The target is a class I SAM-dependent methyltransferase from Nostoc.

Target sequence: MFLVFLGIIYSLEVPKSVVEIGCGTGKNTLLLSQIAMKVCAIDFSAQMIEKAKEKVRSANVVFLTEDITKQWTCGNESADLVTCNLVLEHIEDLSLIFSEASRVLVKGGYFFICELHPFKQYQGTKANFQRQQESIEIPAFVHHLSEFFNTAKLHGFLLEDFKEWWHEQDKNKPPRLVSILLRM

Starting minibinder sequence: MSQQDLDILYNVLKKNLPGGKNFLRTYFPSTSEETYERFAAYVESASPEEFTEEALRRFFDPEDLRRFFSQ

The two are predicted to dock like this:
Amino acid sequence: MFLVFLGIIYSLEVPKSVVEIGCGTGKNTLLLSQIAMKVCAIDFSAQMIEKAKEKVRSANVVFLTEDITKQWTCGNESADLVTCNLVLEHIEDLSLIFSEASRVLVKGGYFFICELHPFKQYQGTKANFQRQQESIEIPAFVHHLSEFFNTAKLHGFLLEDFKEWWHEQDKNKPPRLVSILLRM
Amino acid sequence: MSQQDLDILYNVLKKNLPGGKNFLRTYFPSTSEETYERFAAYVESASPEEFTEEALRRFFDPEDLRRFFSQ
């Protein structure tokens, strides 16, 4: 995951303003803080934000505890990059996320998404079902690849890059991750 | 660590090596400045095929490498 994010971020021109959706404990936030002029890191968990603040003490980072399924605090055309890693699998309706990403991005800005590959979720349905029944904690939704592309198109995004990622031991198995780079 | 991970790191370093010292210090804090300089020279000359886990162990602490690639 981190290496996928690293590779994409370093392939772009240095962003001035980044909105990070679902920052968790700040793993990717730390990287963003070193390359961007400012970072707005958002997570709905105050506990995750507290841990992220301990890890990332850079003055150019602002942490917000917010529900990303609501209208985001960020203003129109205020960011050149929006990032979203392992978050959308917990969101049933992607339309609001893509609508808000479109609203906050400048023209020519990027929306980066990295998620669990849906094919692995299809294959793991029985294992995920048993795991969910034994320790049901966070809902997960399977989003088909076409759903990401169709939703992106509806909100004015163009596909810039699309990659699938394997763990080395899984070469004869489906990819574990998908990364999608979109442009306004 | 996978070959895709190694390829990613190689490409990042080839593109951004002159500006990469803050990155390396953040994720490989045990490494001396002289070793960073030797690593920079290695990356300048190395082909993608030469950029292996074994090669990286010549420059970086094994625990730092493990943490970096397991993130």

All structures and binding changes described here are computed predictions, not laboratory measurements.

The first step mutates the binder's K to N at position 15, in helix 1, where the lysine hydrogen-bonds to the backbone of target Y10 and S11. Predicted binding is essentially unchanged, so the starting design remains the parent, the best design so far on which mutations are made. The shorter asparagine makes no lasting contact, suggesting that those bonds contribute little.

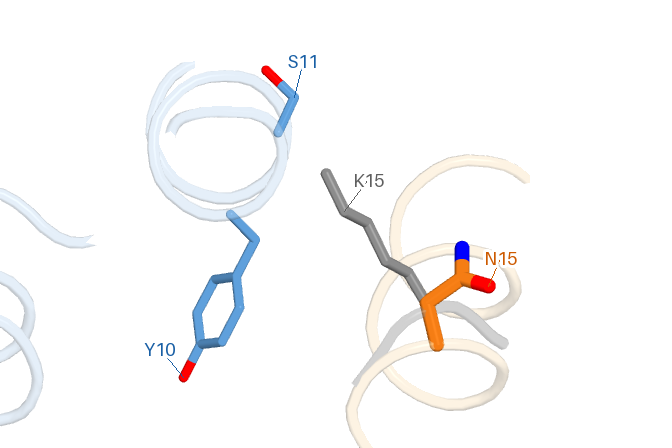
K to N at binder position 15 near target Y10 and S11, with the old side chain gray, the new one orange and target residues blue. These views use one predicted model apiece and draw its polar contacts as dashes; a bond that most other predictions lack is treated as absent in the text.

Next comes G to R at position 19, a loop site with no stable target contact. This variant is predicted to bind more tightly and becomes the parent. The arginine lies against target Y10 and V14, probably covering surface that glycine cannot reach. Binder F23 also gains contact with target Y10, and binder Y27 hydrogen-bonds to the backbone of target L31.

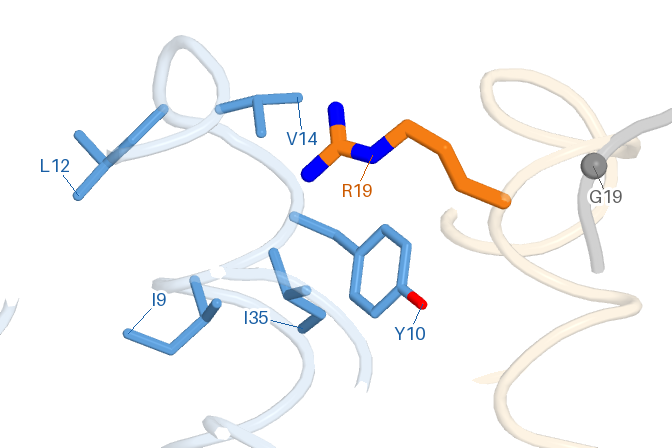
G to R at binder position 19, with target Y10, V14 and their neighbors.

In helix 1, the mutation I to L at position 8 replaces a residue resting on target L3 and W165. The modelled interaction gets weaker, and isoleucine stays. Leucine keeps those partners and adds target V4, while binder Q4 and N16 gain hydrogen bonds to the target backbone. These gains do not explain the result, though isoleucine's branching may simply fit better.

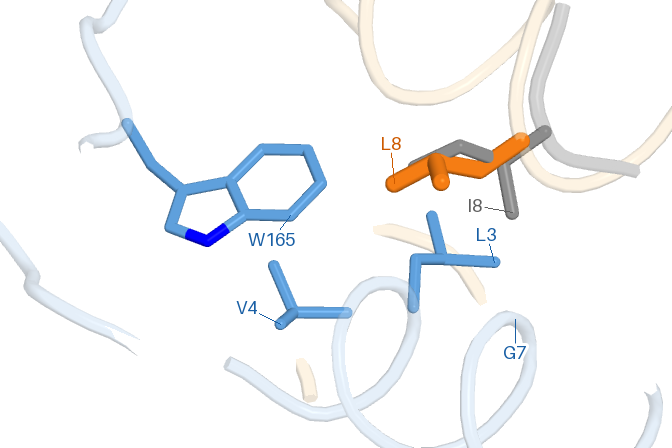
I to L at binder position 8, among target L3, V4, G7 and W165.

The following step pairs Y to L at position 27 with Q to E at position 71. The tyrosine, in helix 2, touches target F2 and L30 and bonds to the L31 backbone, while the terminal glutamine touches target F2. Predicted binding is much weaker, and the parent stands. No reliable bound arrangement emerges, so new contacts cannot be read. Losing the aromatic ring is a plausible cause, but the glutamate's effect cannot be separated from it.

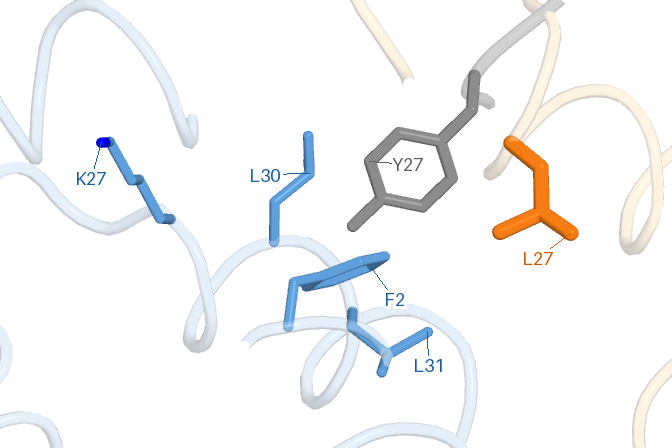
Y to L at binder position 27, overlaid on the parent's pose beside target F2, K27, L30 and L31.

Another pair is R to L at position 19 and F to M at position 68. The arginine contacts target Y10 and V14, and the phenylalanine, in helix 5, sits on target F2 and L3. The modelled interaction weakens sharply, and neither mutation is kept. The binder's placement becomes uncertain, perhaps because leucine lacks arginine's reach, methionine lacks the flat ring, or both.

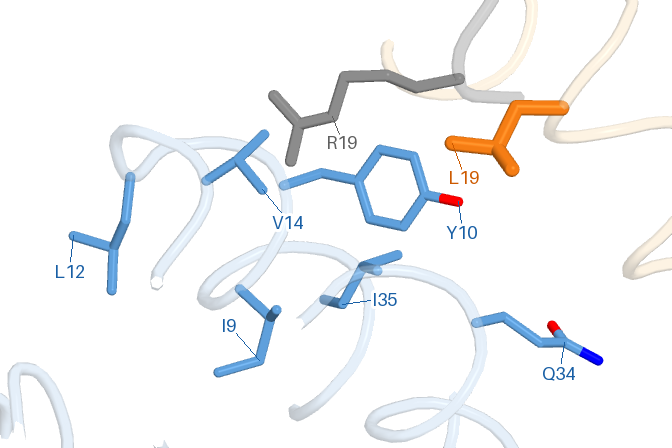
R to L at binder position 19, with target Y10, V14 and surrounding residues.

Y to M at position 27 is then combined with F to A at position 68. Both original rings touch target F2, with the tyrosine also meeting target L30 and L31 and the phenylalanine target L3. This design is predicted to bind far more weakly and is dropped. It has no convincing docked structure, and stripping both rings from around target F2 probably leaves that hydrophobic patch poorly covered.

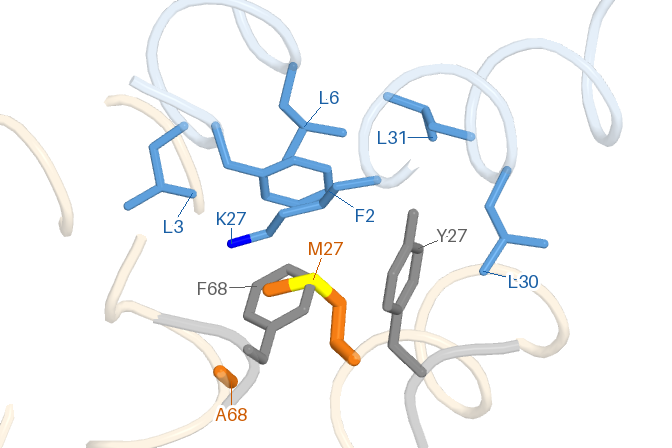
Y to M at binder position 27 and F to A at position 68, near target F2, L3, L30 and L31.

Helix 2 next receives G to M at position 20 and Y to F at position 27. The glycine only grazes target Y10, while the tyrosine has its contacts with target F2, L30 and L31. The modelled interaction gets stronger, and both mutations enter the parent. Methionine now rests on target Y10, which binder F23 leaves. Phenylalanine gives up the hydrogen bond but nestles against target F2, L30 and L31. Better nonpolar packing is the likely reason, although neither mutation can be credited alone.

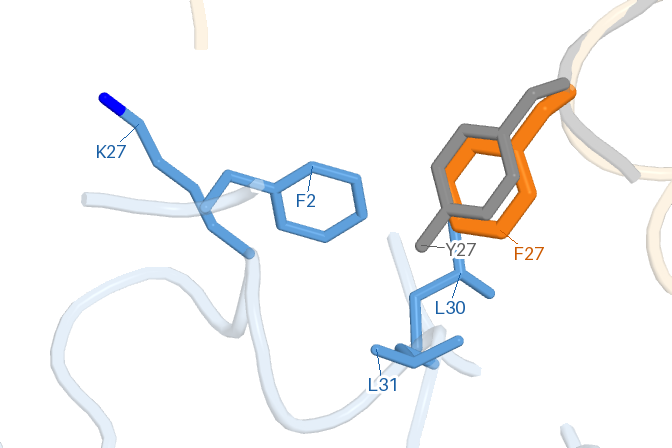
Y to F at binder position 27, beside target F2, K27, L30 and L31.

In helix 1, L to V at position 9 accompanies N to G at position 16. The leucine just brushes target L3 and L6, and the asparagine leans on target Y10. Predicted binding falls steeply, so the parent is retained. The complex is too uncertain to assign contacts. Both replacements are smaller and less favorable in a helix, so they may undermine the binder's own structure.

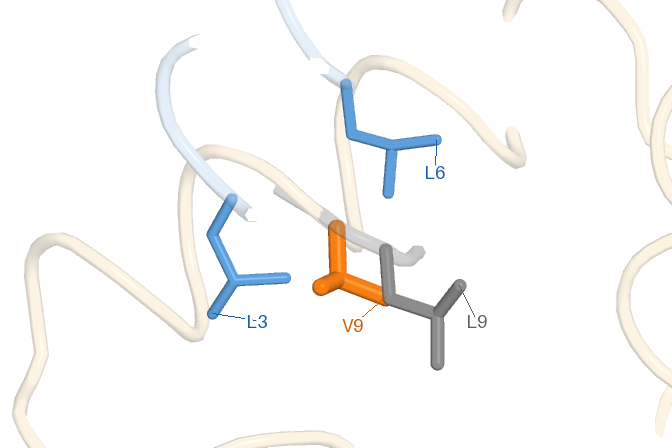
L to V at binder position 9, near target L3 and L6.

The next step makes R to I at position 19 and F to K at position 69. In this parent the arginine contacts target Y10, and the phenylalanine, in helix 5, lightly touches target L3. The variant is predicted to bind much more weakly and is set aside. With no dependable pose, the cause is open: isoleucine may suit the loop poorly, or lysine may bring charge into a nonpolar region.

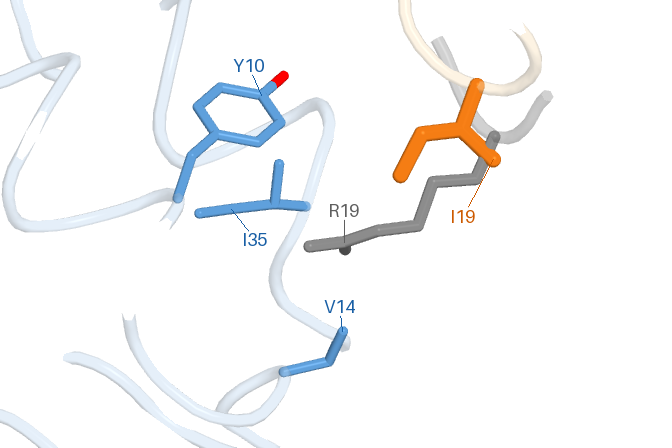
R to I at binder position 19, with target Y10, V14 and I35.

R to I at position 19 is also tried with M to V at position 20, changing neighbors that both lie on target Y10. The modelled interaction becomes far weaker, and the parent keeps both residues. Again the binder finds no well-defined placement. Short, branched side chains probably cannot drape over the tyrosine as long, flexible ones do.

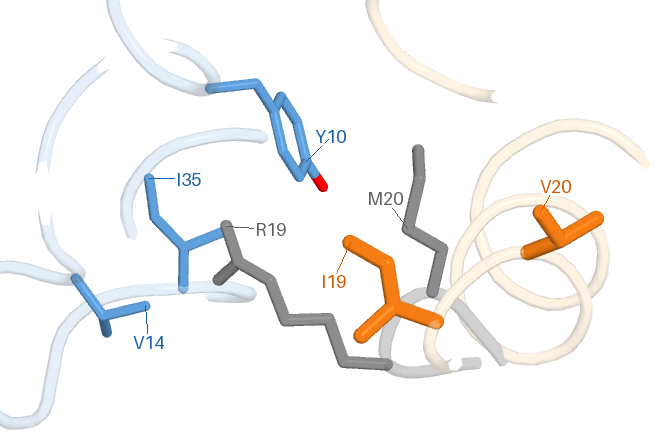
R to I at binder position 19 and M to V at position 20, near target Y10, V14 and I35.

A single mutation follows, F to L at position 23, where the helix 2 ring contacts target L6 and L31. The design is predicted to bind more weakly and is not adopted. Leucine keeps target L31 but trades L6 for Y10 and Q34. Binder L9 and F69 gain contact with target L3, while binder V12 loses target L6 and binder F27 loses target L31. Thinner coverage of target L6 may be the cost.

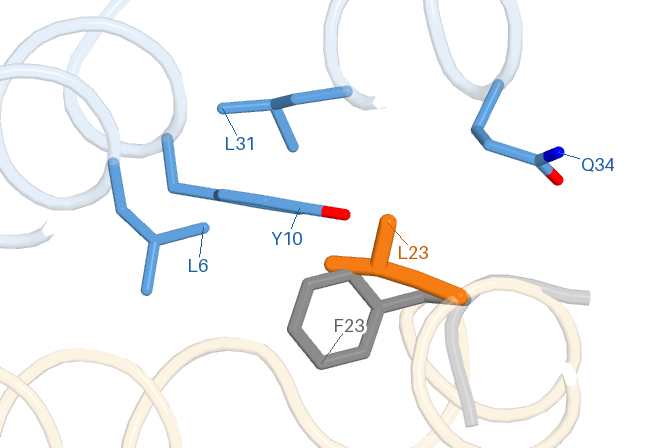
F to L at binder position 23, among target L6, Y10, L31 and Q34.

In helix 5, R to D at position 67 reverses the charge of a residue with no persistent target contact. Tighter binding is predicted, making this the new parent. The backbones of binder D67 and F68 now hydrogen-bond to target K27, and binder F69 settles on target L3, although binder V12 loses target L6. No salt bridge appears, so the charge reversal may act indirectly, letting this helix approach the positive lysine.

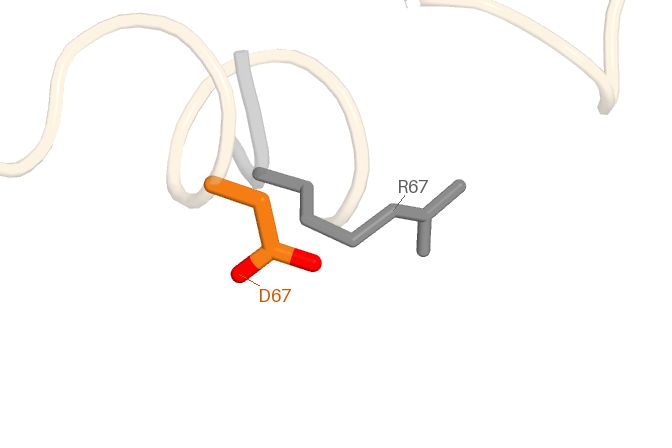
R to D at binder position 67, with no target residue close enough to be drawn.

Y to F at position 42 removes a hydroxyl from a helix 3 residue that has no regular contact with the target. The modelled interaction stays about as strong, and the parent is unchanged. Binder V12 regains target L6, but the phenylalanine itself remains away from the interface, which probably explains the lack of effect.

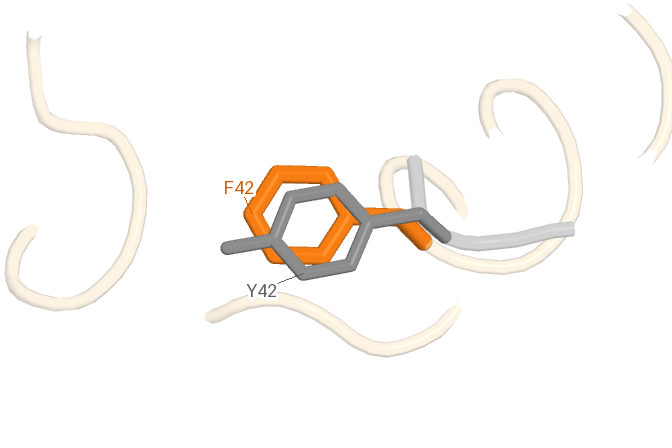
Y to F at binder position 42, with no target residue near enough to show.

The asparagine lying against target Y10 is then mutated on its own, N to H at position 16. Predicted binding weakens, so asparagine stays. Histidine still touches target Y10 and adds a hydrogen bond to its backbone. The contacts offer no clear reason for the decline, a reminder that an extra bond need not help.

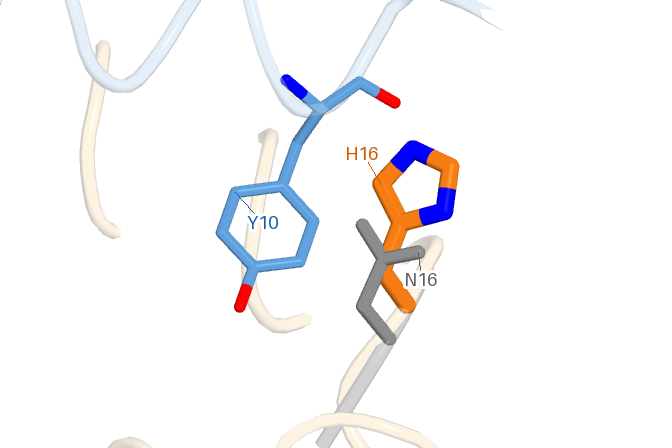
N to H at binder position 16, next to target Y10.

Both ends of the binder change in the next step, with Q to R at position 3 and Q to D at position 71. The first glutamine skims target Q169, and the second hydrogen-bonds to the backbone of target M1. The modelled interaction strengthens, and the pair is carried forward. Arginine lies against target E168 and bonds to it through its own backbone, while aspartate keeps the bond to target M1 and now also presses against it. Each may suit a nearby opposite charge, on the glutamate and the target's amino terminus respectively, but their separate contributions are unknown.

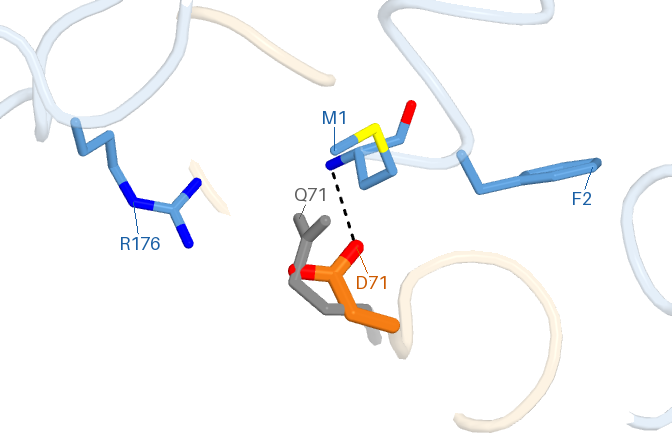
Q to D at binder position 71, with target M1, F2 and R176.

F to L at position 23 returns on this parent, where the ring still touches target L6 and L31. Predicted binding hardly moves, and phenylalanine is retained. Leucine again meets target Y10, L31 and Q34. Binder D71 gains a salt bridge to target R176, while binder T26 loses its hydrogen bond to target Q34. The salt bridge may offset the losses, suggesting that a mutation's effect depends on its background.

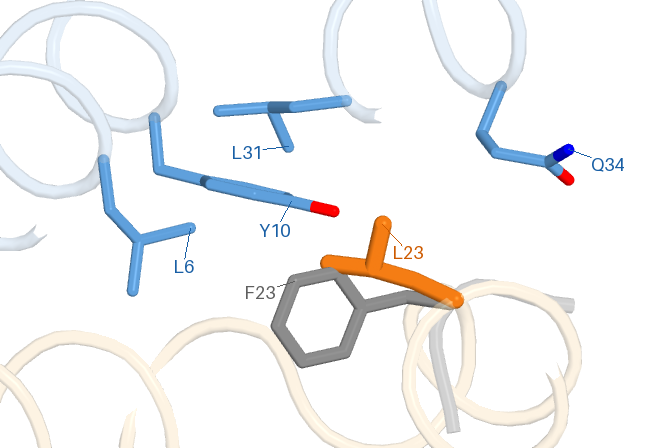
F to L at binder position 23, shown with target L6, Y10, L31 and Q34.

The best design overall carries R3, R19, M20, F27, D67 and D71. It is predicted to bind much more tightly than the starting design, with a confidently modelled interface.

Final sequence: MSRQDLDILYNVLKKNLPRMKNFLRTFFPSTSEETYERFAAYVESASPEEFTEEALRRFFDPEDLRDFFSD

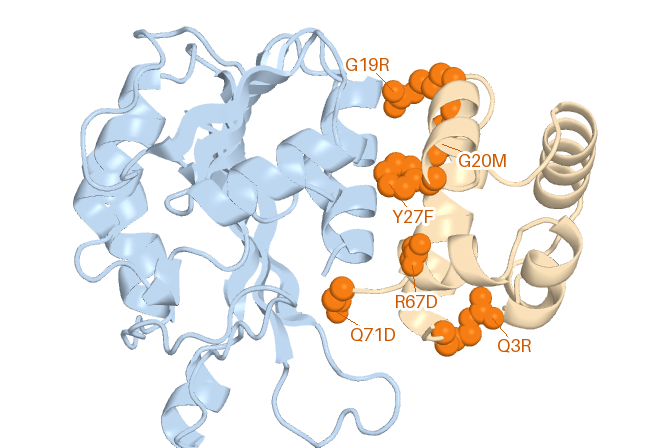
The whole final complex, with the target pale blue, the binder pale orange and side chains that differ from the start as orange spheres.

For this target, the predictions favor close nonpolar coverage of its F2, L3, L6, L30 and L31. The binder supplies this with aromatic rings at positions 23, 27, 68 and 69, helped by V12 and by I8, which also reaches target W165. Target Y10 appears best served by long, flexible side chains at binder positions 19 and 20, with asparagine preferred to histidine at 16.

Around the rim, the predictions favor aspartate at binder position 67, near target K27, and the combination of binder R3 and D71 against target E168 and M1. Binder T26 hydrogen-bonds to target Q34, while the mutations tried at binder positions 15 and 42 make little difference.

The predictions argue against leucine at binder position 8 and give no reason to choose it at 23. They warn most strongly against removing the rings at 27, 68 or 69, shortening 19 or 20, and shrinking 9 and 16, although those warnings all come from paired mutations.